How does a small helical protein hold on to a surface that mixes charged side chains, exposed backbone and greasy patches? Covering the grease usually pays, but any polar group buried along the way needs a partner to replace its water. That is the problem posed by this site on pyridoxamine 5'-phosphate oxidase from Cytophagales.

The target: MDSFPKSTVSDTSVHTTLTHIEQKFWAQLASAPGEKENGFQTLTLVTQSDDGPPDARMVVLRQVDAERRVLWFHTDRRAGKVAQLRVHPVATLLFWDRTTQVQLRCRVKAQLHTDDAPADAQWAATWEGSRKMYLSEQEPGSPQPEPYPGFPRELGERLPTRDESEAGRANFAAVACTVLSIDYLNLGRAGQTRARFSYDGDPEAIWLAP

The starting 69-residue binder: MSSEEIDRLIEIARKLIEILEHSNDIDGEMAVADFVNEILQKYDLTPEQREQVEELMRRIQKLLIIYWL

Predicted complex (target, then binder):
């Protein structure tokens, strides 16, 4: 209960419930990269374009540092989302898990890692099969005369060897998202539960109307 | 390696994939994908064996689809 005044009598159930909710969704986030049935393994990243509407796409949650409240995803550094994050590093990460009926709307500050030690560490931990898409000779979103599979066609069904996959490192970006706040929503038949957890400044949590 | 030994490796891979299709073992799925990839690249496969190994690769990649994003 880092954000609460210590009160062991009158407010214990309210603070305990908010703290319990917070601990549960951080635990679910932390375990999501290794759990296929965890809906928090994928998320919608919403970015700001310079002159247009918000832009959005799915990304995969790759690593969680719950102590520092950092969420990691990976992307091709040539993608439009990377250019947008360079200019506008504040973004929204939207999580949904059908099993728990929980939505998390996270406001984050994104830091791009491309040619530094954090990027090298993320790349080193990345499975060769996941590296295959970084071998693409085509920039994400570039016009194509026919369907393009997202990797050199000569690979076909096979995975690159580790040595072959290293050519993809030049196209790799790792994105560290420091969580500023989380808007929690849990759906239920008897009603919904909503709360906001703020980490920008002194940690605090408050109930919200759904 | 003999054709019969290659058939045995293909059958082992098939059985491992069947187990993984009913489990939640991402590390196991990646390891089996690497194993199937080795069969595909390392050995002189008959056309029938190549078709079988490529189908196994499609099956295991379907389990790992999220890791292609």
């Amino acid at each position: 209960m880092d954000s609460f005044p210590k009160s062991t009598v009158s407010d214990t159930s309210v603070h305990t419930t908010l703290t319990h909710i917070e601990q549960k969704f951080w635990a679910q986030l932390a375990s999501a990269p290794g759990e296929k049935e965890n809906g928090f393994q994928t998320l919608t990243l919403v970015t700001q374009s310079d002159d247009g509407p918000p832009d959005a796409r799915m990304v995969v949650l790759r690593q969680v540092d719950a102590e520092r409240r950092v969420l990691w995803f990976h992307t091709d550094r040539r993608a439009g989302k990377v250019a947008q994050l360079r200019v506008h590093p504040v973004a929204t990460l939207l999580f949904w898990d059908r099993t728990t009926q929980v939505q998390l709307r996270c406001r984050v500050k994104a830091q791009l890692h491309t040619d530094d030690a954090p990027a090298d560490a993320q790349w080193a931990a990345t499975w060769e099969g996941s590296r295959k898409m970084y071998l693409s000779e085509q920039e994400p979103g570039s016009p194509q005369p026919e369907p393009y599979p997202g990797f050199p066609r000569e690979l076909g069904e096979r995975l690159p060897t580790r040595d072959e996959s290293e050519a993809g490192r030049a196209n790799f970006a790792a994105v560290a998202c420091t969580v500023l706040s989380i808007d929690y929503l849990n759906l239920g038949r008897a009603g919904q539960t909503r709360a906001r957890f703020s980490y920008d400044g002194d940690p605090e949590a408050i109930w919200l109307a759904p | 390696m003999s054709s019969e030994e290659i058939d045995r490796l293909i059958e082992i891979a098939r059985k491992l994939i069947e187990i993984l299709e009913h489990s939640n073992d991402i590390d196991g799925e990646m390891a089996v994908a690497d194993f199937v990839n080795e069969i595909l690249q390392k050995y002189d496969l008959t056309p029938e064996q190549r078709e079988q190994v490529e189908e196994l690769m499609r099956r295991i990649q379907k389990l790992l689809i999220i890791y292609w994003l």

Every structure and outcome here is a model's prediction, and none has been checked by experiment. Each mutant is compared with the baseline, the best design so far. Swaps are always in the binder, and the residues they touch are the target's. Because swaps arrive together, the explanations are inferences.

The first mutant changes N to Q at position 37, L to Y at 63 and Y to S at 67. The old residues hydrogen-bond to the target: N37 to L159, L63 to K36, and Y67 to P33, Q41 and S130. The calculation disfavors it. The binder shifts, and although Q37 keeps its bond, Y63 finds no steady partner and S67 only grazes the surface. Serine is probably too short to replace tyrosine.

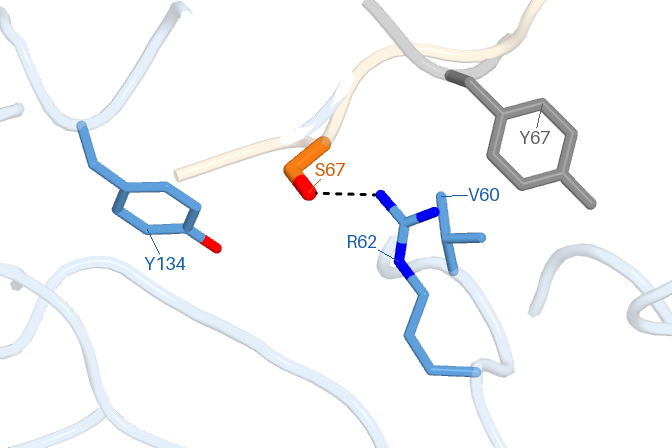
Y to S at 67 near target V60, R62 and Y134, with the old binder overlaid on the new pose (old side chain gray, new orange, target blue). These views use one predicted model apiece and draw its polar contacts as dashes; only those that persist from model to model count as bonds in the text.

Next come M to F at position 30, E to N at 54 and Y to I at 67. M30 rests on the target's W127, E54 on E157, and Y67 makes the bonds just described. This mutant is disfavored too. The model cannot place it confidently, so contacts offer no explanation.

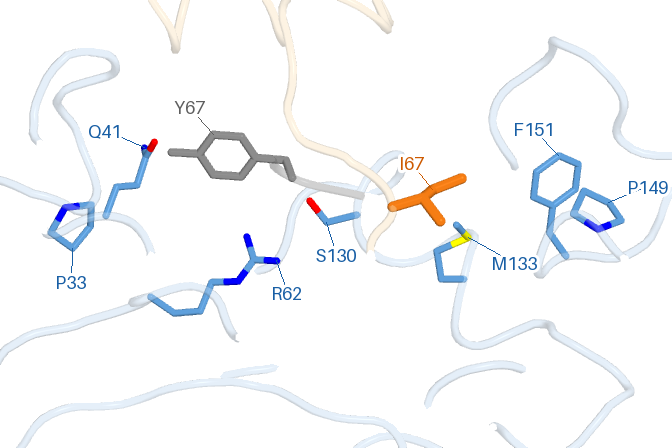
Y to I at 67, overlaid on the earlier pose near target P33, Q41 and S130.

The binder's I26 lies against G34 and K36, A33 against W127, and L69 against V60. Swapping I to W at position 26, A to D at 33 and L to M at 69 is strongly disfavored. No reliable pose emerges; a charge pressed against tryptophan is one suspect.

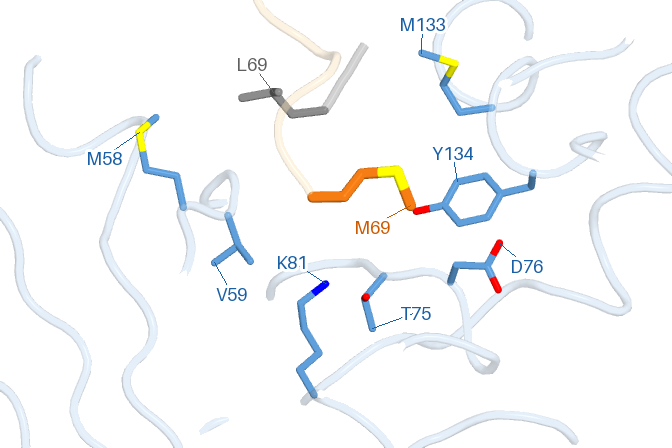
L to M at 69, overlaid on the earlier pose near target M58, K81 and Y134.

Another mutant has E to Q at position 29, where a salt bridge reaches K36, with A to L at 33 and L to F at 69, the contacts for W127 and V60. The calculation comes down heavily against it, and the placement is uncertain. There may be little room beside W127.

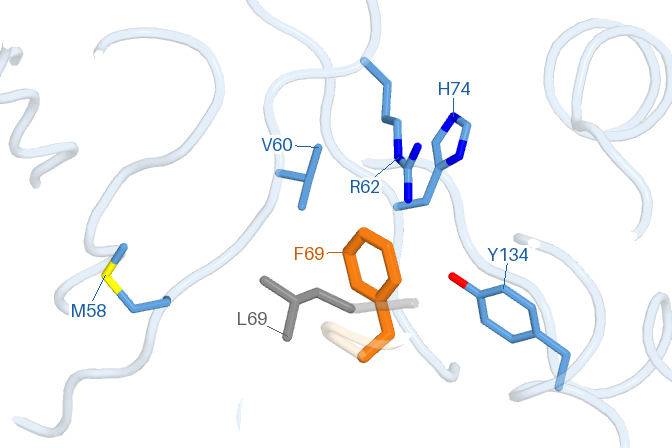
L to F at 69, with target M58, V60 and R62.

Now take E to I at position 29, Q to L at 61 and W to D at 68. E29 pairs with K36, Q61 bonds to E157's backbone, and W68 lies against K132, M133 and L159. This mutant is strongly favored and becomes the baseline.

In a shifted pose, I29 lies along K36 and L61 covers L159. D68 forms a salt bridge with R62 and a hydrogen bond with Y134, while the binder's E21 and S23 gain backbone bonds to K36. A carboxylate plausibly suits the arginine and tyrosine hydroxyl nearby, though the three swaps share the credit.

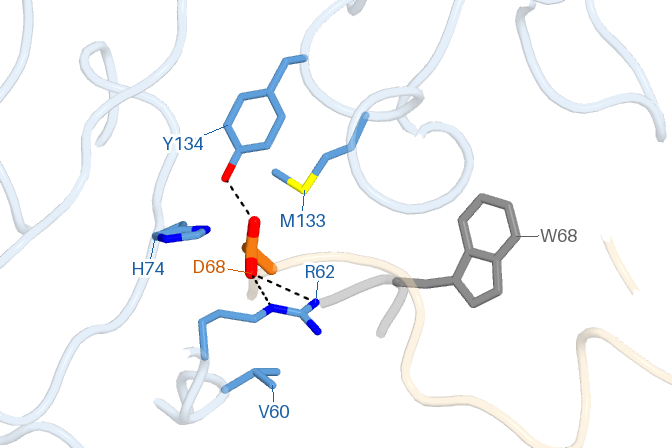
W to D at 68 near target R62, H74 and Y134, with the old binder overlaid on the new pose.

In this baseline, the binder's N24 bonds to the backbone of K36 and E37, M30 touches W127, and L40 touches R158. Changing N to H at position 24, M to I at 30 and L to W at 40 is disfavored by a wide margin. Without a trustworthy pose, the cause stays open.

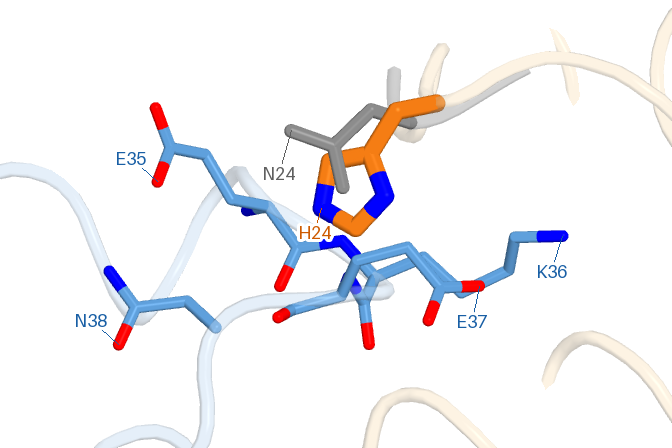
N to H at 24, overlaid on the earlier pose beside target E35 through N38.

The next swaps are S to D at position 23, L to W at 63 and Y to V at 67. S23 bonds to K36, L63 grazes it, and Y67 now sits against K132, M133 and F151. The calculation strongly disfavors the set. W63 gains a hold on K36, but D23 loses its own and V67 hardly reaches M133. Weakened backbone pairing around K36 likely adds to the cost.

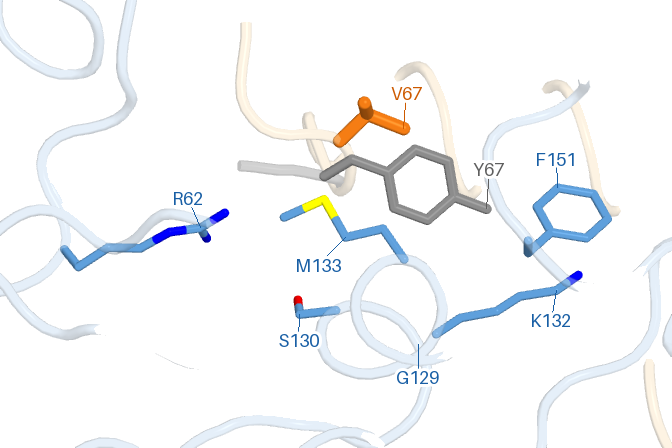
Y to V at 67, with target K132, M133 and F151.

The binder's L61 covers L159, while L64 and I66 flank W127, and I66 also bonds through its backbone to R62 and S130. With L to I at position 61, L to R at 64 and I to Y at 66, the mutant is heavily disfavored. Its pose is unresolved, though disturbed packing around W127 is a reasonable guess.

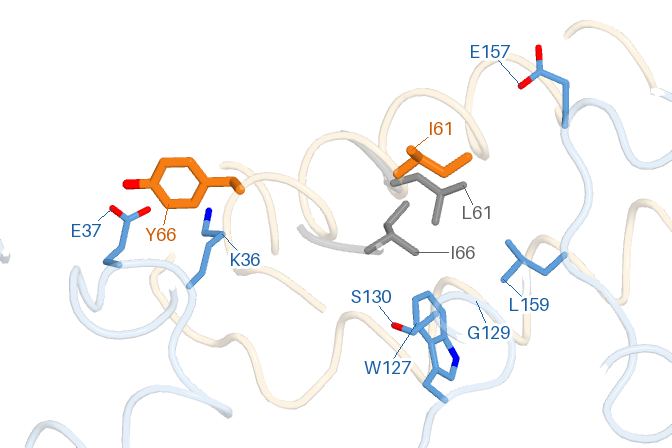
I to Y at 66 and L to I at 61, overlaid on the earlier pose near target W127 and L159.

What about L to K at position 64 and I to V at 66, both beside W127, plus Y to F at 67, beside M133? The calculation disfavors them. K64 brings its positive charge close to R62, V66 loses the backbone bonds, and F67 moves to V60. Repulsion and lost bonds may both contribute.

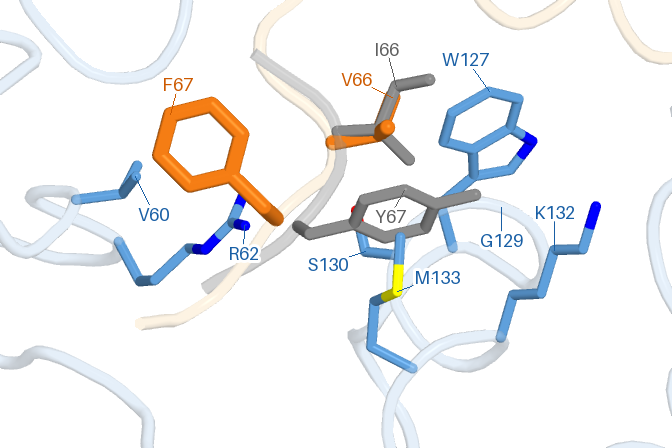
Y to F at 67 and I to V at 66, with target V60, R62 and W127.

Another mutant combines E to I at position 21, A to G at 33 and L to F at 69. E21 bonds to K36, A33 touches W127, and L69 lies on M58 and V60 while bonding to K81. It is disfavored. F69 retains those contacts, but I21 and G33 barely reach their partners. Glycine may also loosen the helix.

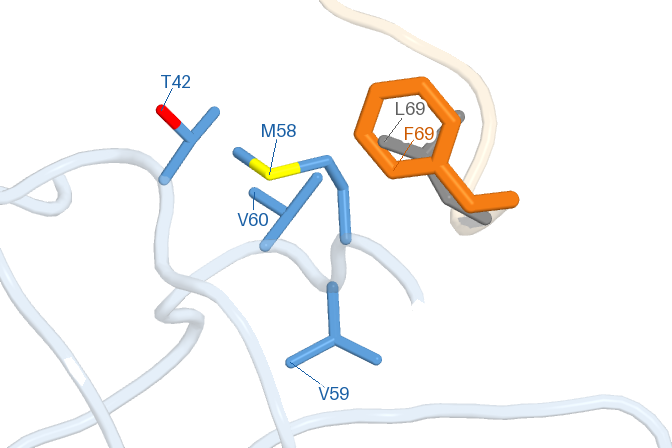
L to F at 69, with target M58, V59 and V60.

Then come I to E at position 29, Q to E at 41 and D to W at 68, replacing contacts with K36, R158 and the R62/Y134 pair, respectively. The result is strongly disfavored. E29 and E41 both make salt bridges, yet W68 touches only M133, and the shifted binder loses the K36 bonds from E21 and S23. Salt bridges evidently aren't interchangeable, and the one to R62 may matter more.

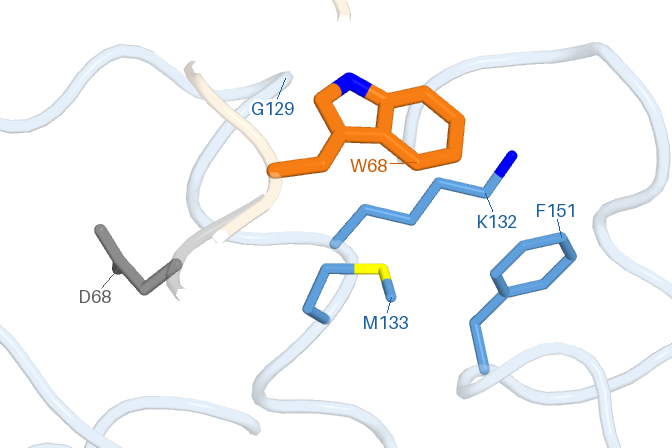
D to W at 68 near target K132 and M133, with the old binder overlaid on the new pose.

The binder's I26 nestles against G34, E35 and K36, bonding to G34's backbone, while M30 and L64 touch W127. Swapping I to L at position 26, M to F at 30 and L to K at 64 is disfavored. F30 stays on W127, but K64 leaves it for E35. Both L26 and the binder's N24 lose backbone pairing, which probably contributes.

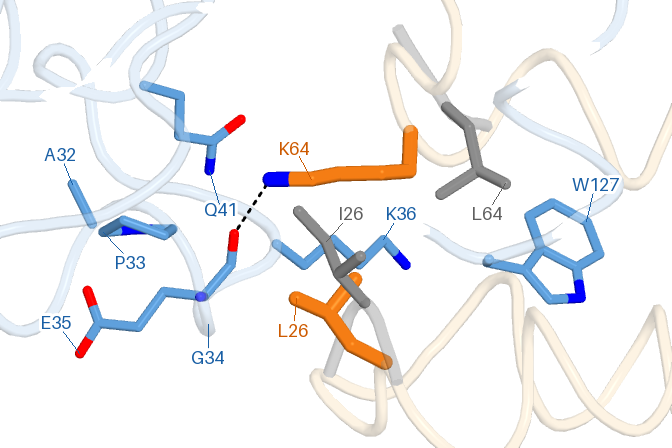
I to L at 26 and L to K at 64, with target G34, E35, K36 and W127.

Next are N to R at position 24, M to Y at 30 and Y to F at 67, whose old side chains meet E35 through E37, W127 and the M133 patch. The calculation disfavors this mutant. Both aromatics preserve the packing, and R24 gains a salt bridge to E35. That may not repay the loss of asparagine's bond to E37, or of L61's contact with L159.

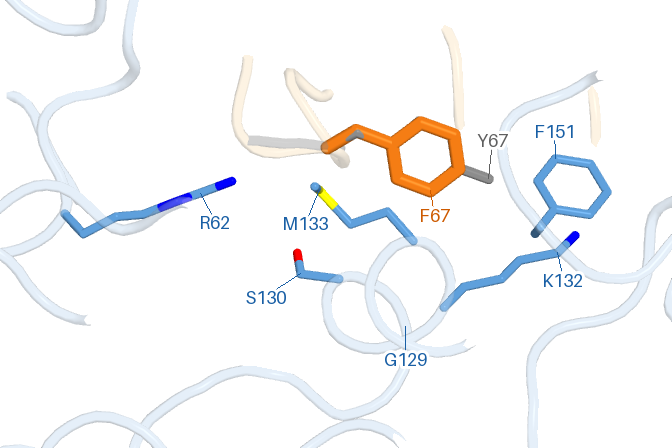
Y to F at 67, with target K132, M133 and F151.

Three residues touching W127 change together: A to S at position 33, L to A at 64 and I to V at 66. This is sharply disfavored, with no dependable pose. Stripping hydrophobic surface from around the ring is a plausible cause.

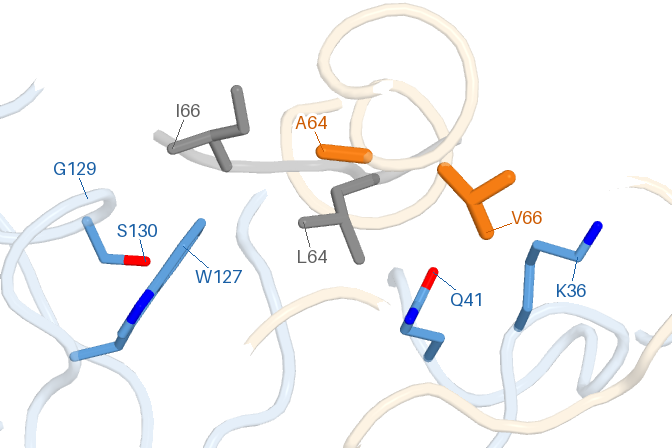
I to V at 66 and L to A at 64, overlaid on the earlier pose near target W127.

The binder's M57 only brushes E157 and L159, Y67 lies on M133, and D68 pairs with R62. The calculation strongly disfavors M to W at position 57, Y to Q at 67 and D to N at 68. W57 gains contacts and Q67 bonds to R62, but N68 is left almost unengaged. Asparagine has nearly aspartate's shape, which suggests that the charge matters, although the neighboring swap clouds the comparison.

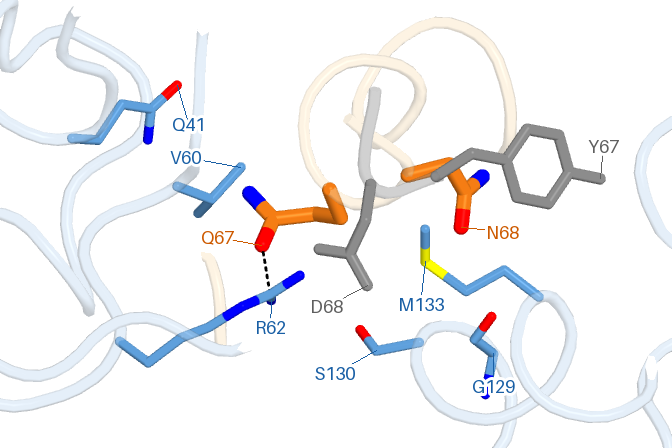
Y to Q at 67 and D to N at 68 near target R62 and M133, with the old binder overlaid on the new pose.

Consider N to D at position 37, L to F at 64 and L to D at 69, where the old residues meet L159, W127 and the M58/V60 patch. This mutant is disfavored by a large margin. D37 and F64 keep their partners, but D69 abandons the patch and touches only K81. That greasy surface likely suits a carboxylate poorly.

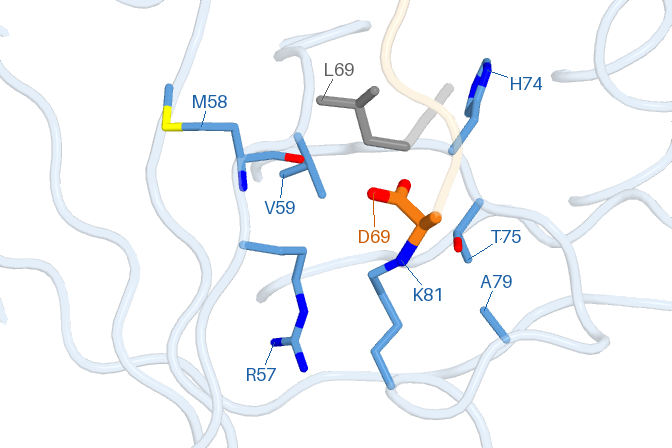
L to D at 69 near target M58 and K81, with the old binder overlaid on the new pose.

Another set is I to L at position 26, against G34 through K36, L to D at 61, against L159, and L to I at 63, just brushing K36. The calculation disfavors it. L26 again lacks the G34 bond, D61 has no steady partner, and the binder's I66 loses its backbone bonds. Aspartate seems a poor cover for leucine.

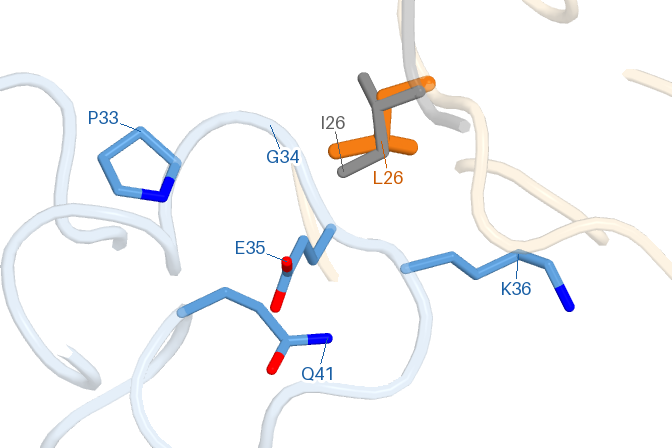
I to L at 26, with target G34, E35 and K36.

Now come I to V at position 26, Q to V at 41 and I to P at 65. I26 pairs with G34, the binder's Q41 hydrogen-bonds to R158, and I65 only skims the surface near V60. This mutant is favored and becomes the baseline.

V26 keeps the G34 bond, perhaps because valine, like isoleucine, branches close to the backbone. V41 rests on R158 without a hydrogen bond. P65 settles against the target's Q41 and V60 and may stiffen the binder's tail. No single swap can claim the gain.

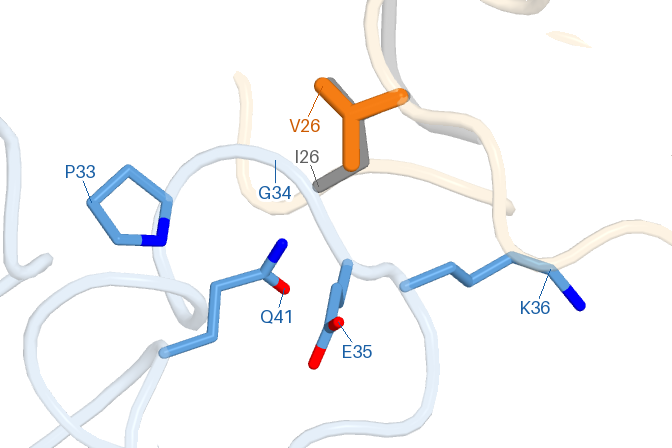
I to V at 26, with target G34, E35 and K36.

That mutant is the best overall, strongly favored over the start and with a confidently predicted interface. It carries the swaps at 29, 61 and 68, plus those at 26, 41 and 65.

Its sequence: MSSEEIDRLIEIARKLIEILEHSNDVDGIMAVADFVNEILVKYDLTPEQREQVEELMRRILKLLPIYDL

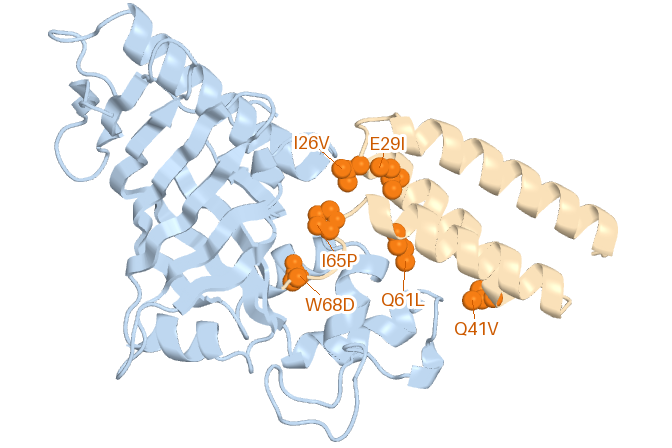
The final complex, with the target pale blue, the binder pale orange and side chains changed from the start as orange spheres.

So what does this target want? The predictions favor backbone pairing with its G34 to E37 stretch, through binder positions 21, 23, 24 and 26, with asparagine at 24, valine or isoleucine at 26 and isoleucine alongside at 29. Around the target's W127 and L159, they favor methionine at 30, alanine at 33 and leucines at 61 and 64, with asparagine at 37 bonding to L159's backbone. In the tail, they favor proline at 65, isoleucine at 66, tyrosine at 67, aspartate at 68 facing the target's R62 and Y134, and leucine at 69 on its M58.

The predictions count against designs that put charges on the greasy contacts at 33, 61, 64 or 69, shrink the side chains around W127, or remove the charge at 68. Extra bulk or a new salt bridge is not expected to make up for losing the backbone bonds that seat the binder.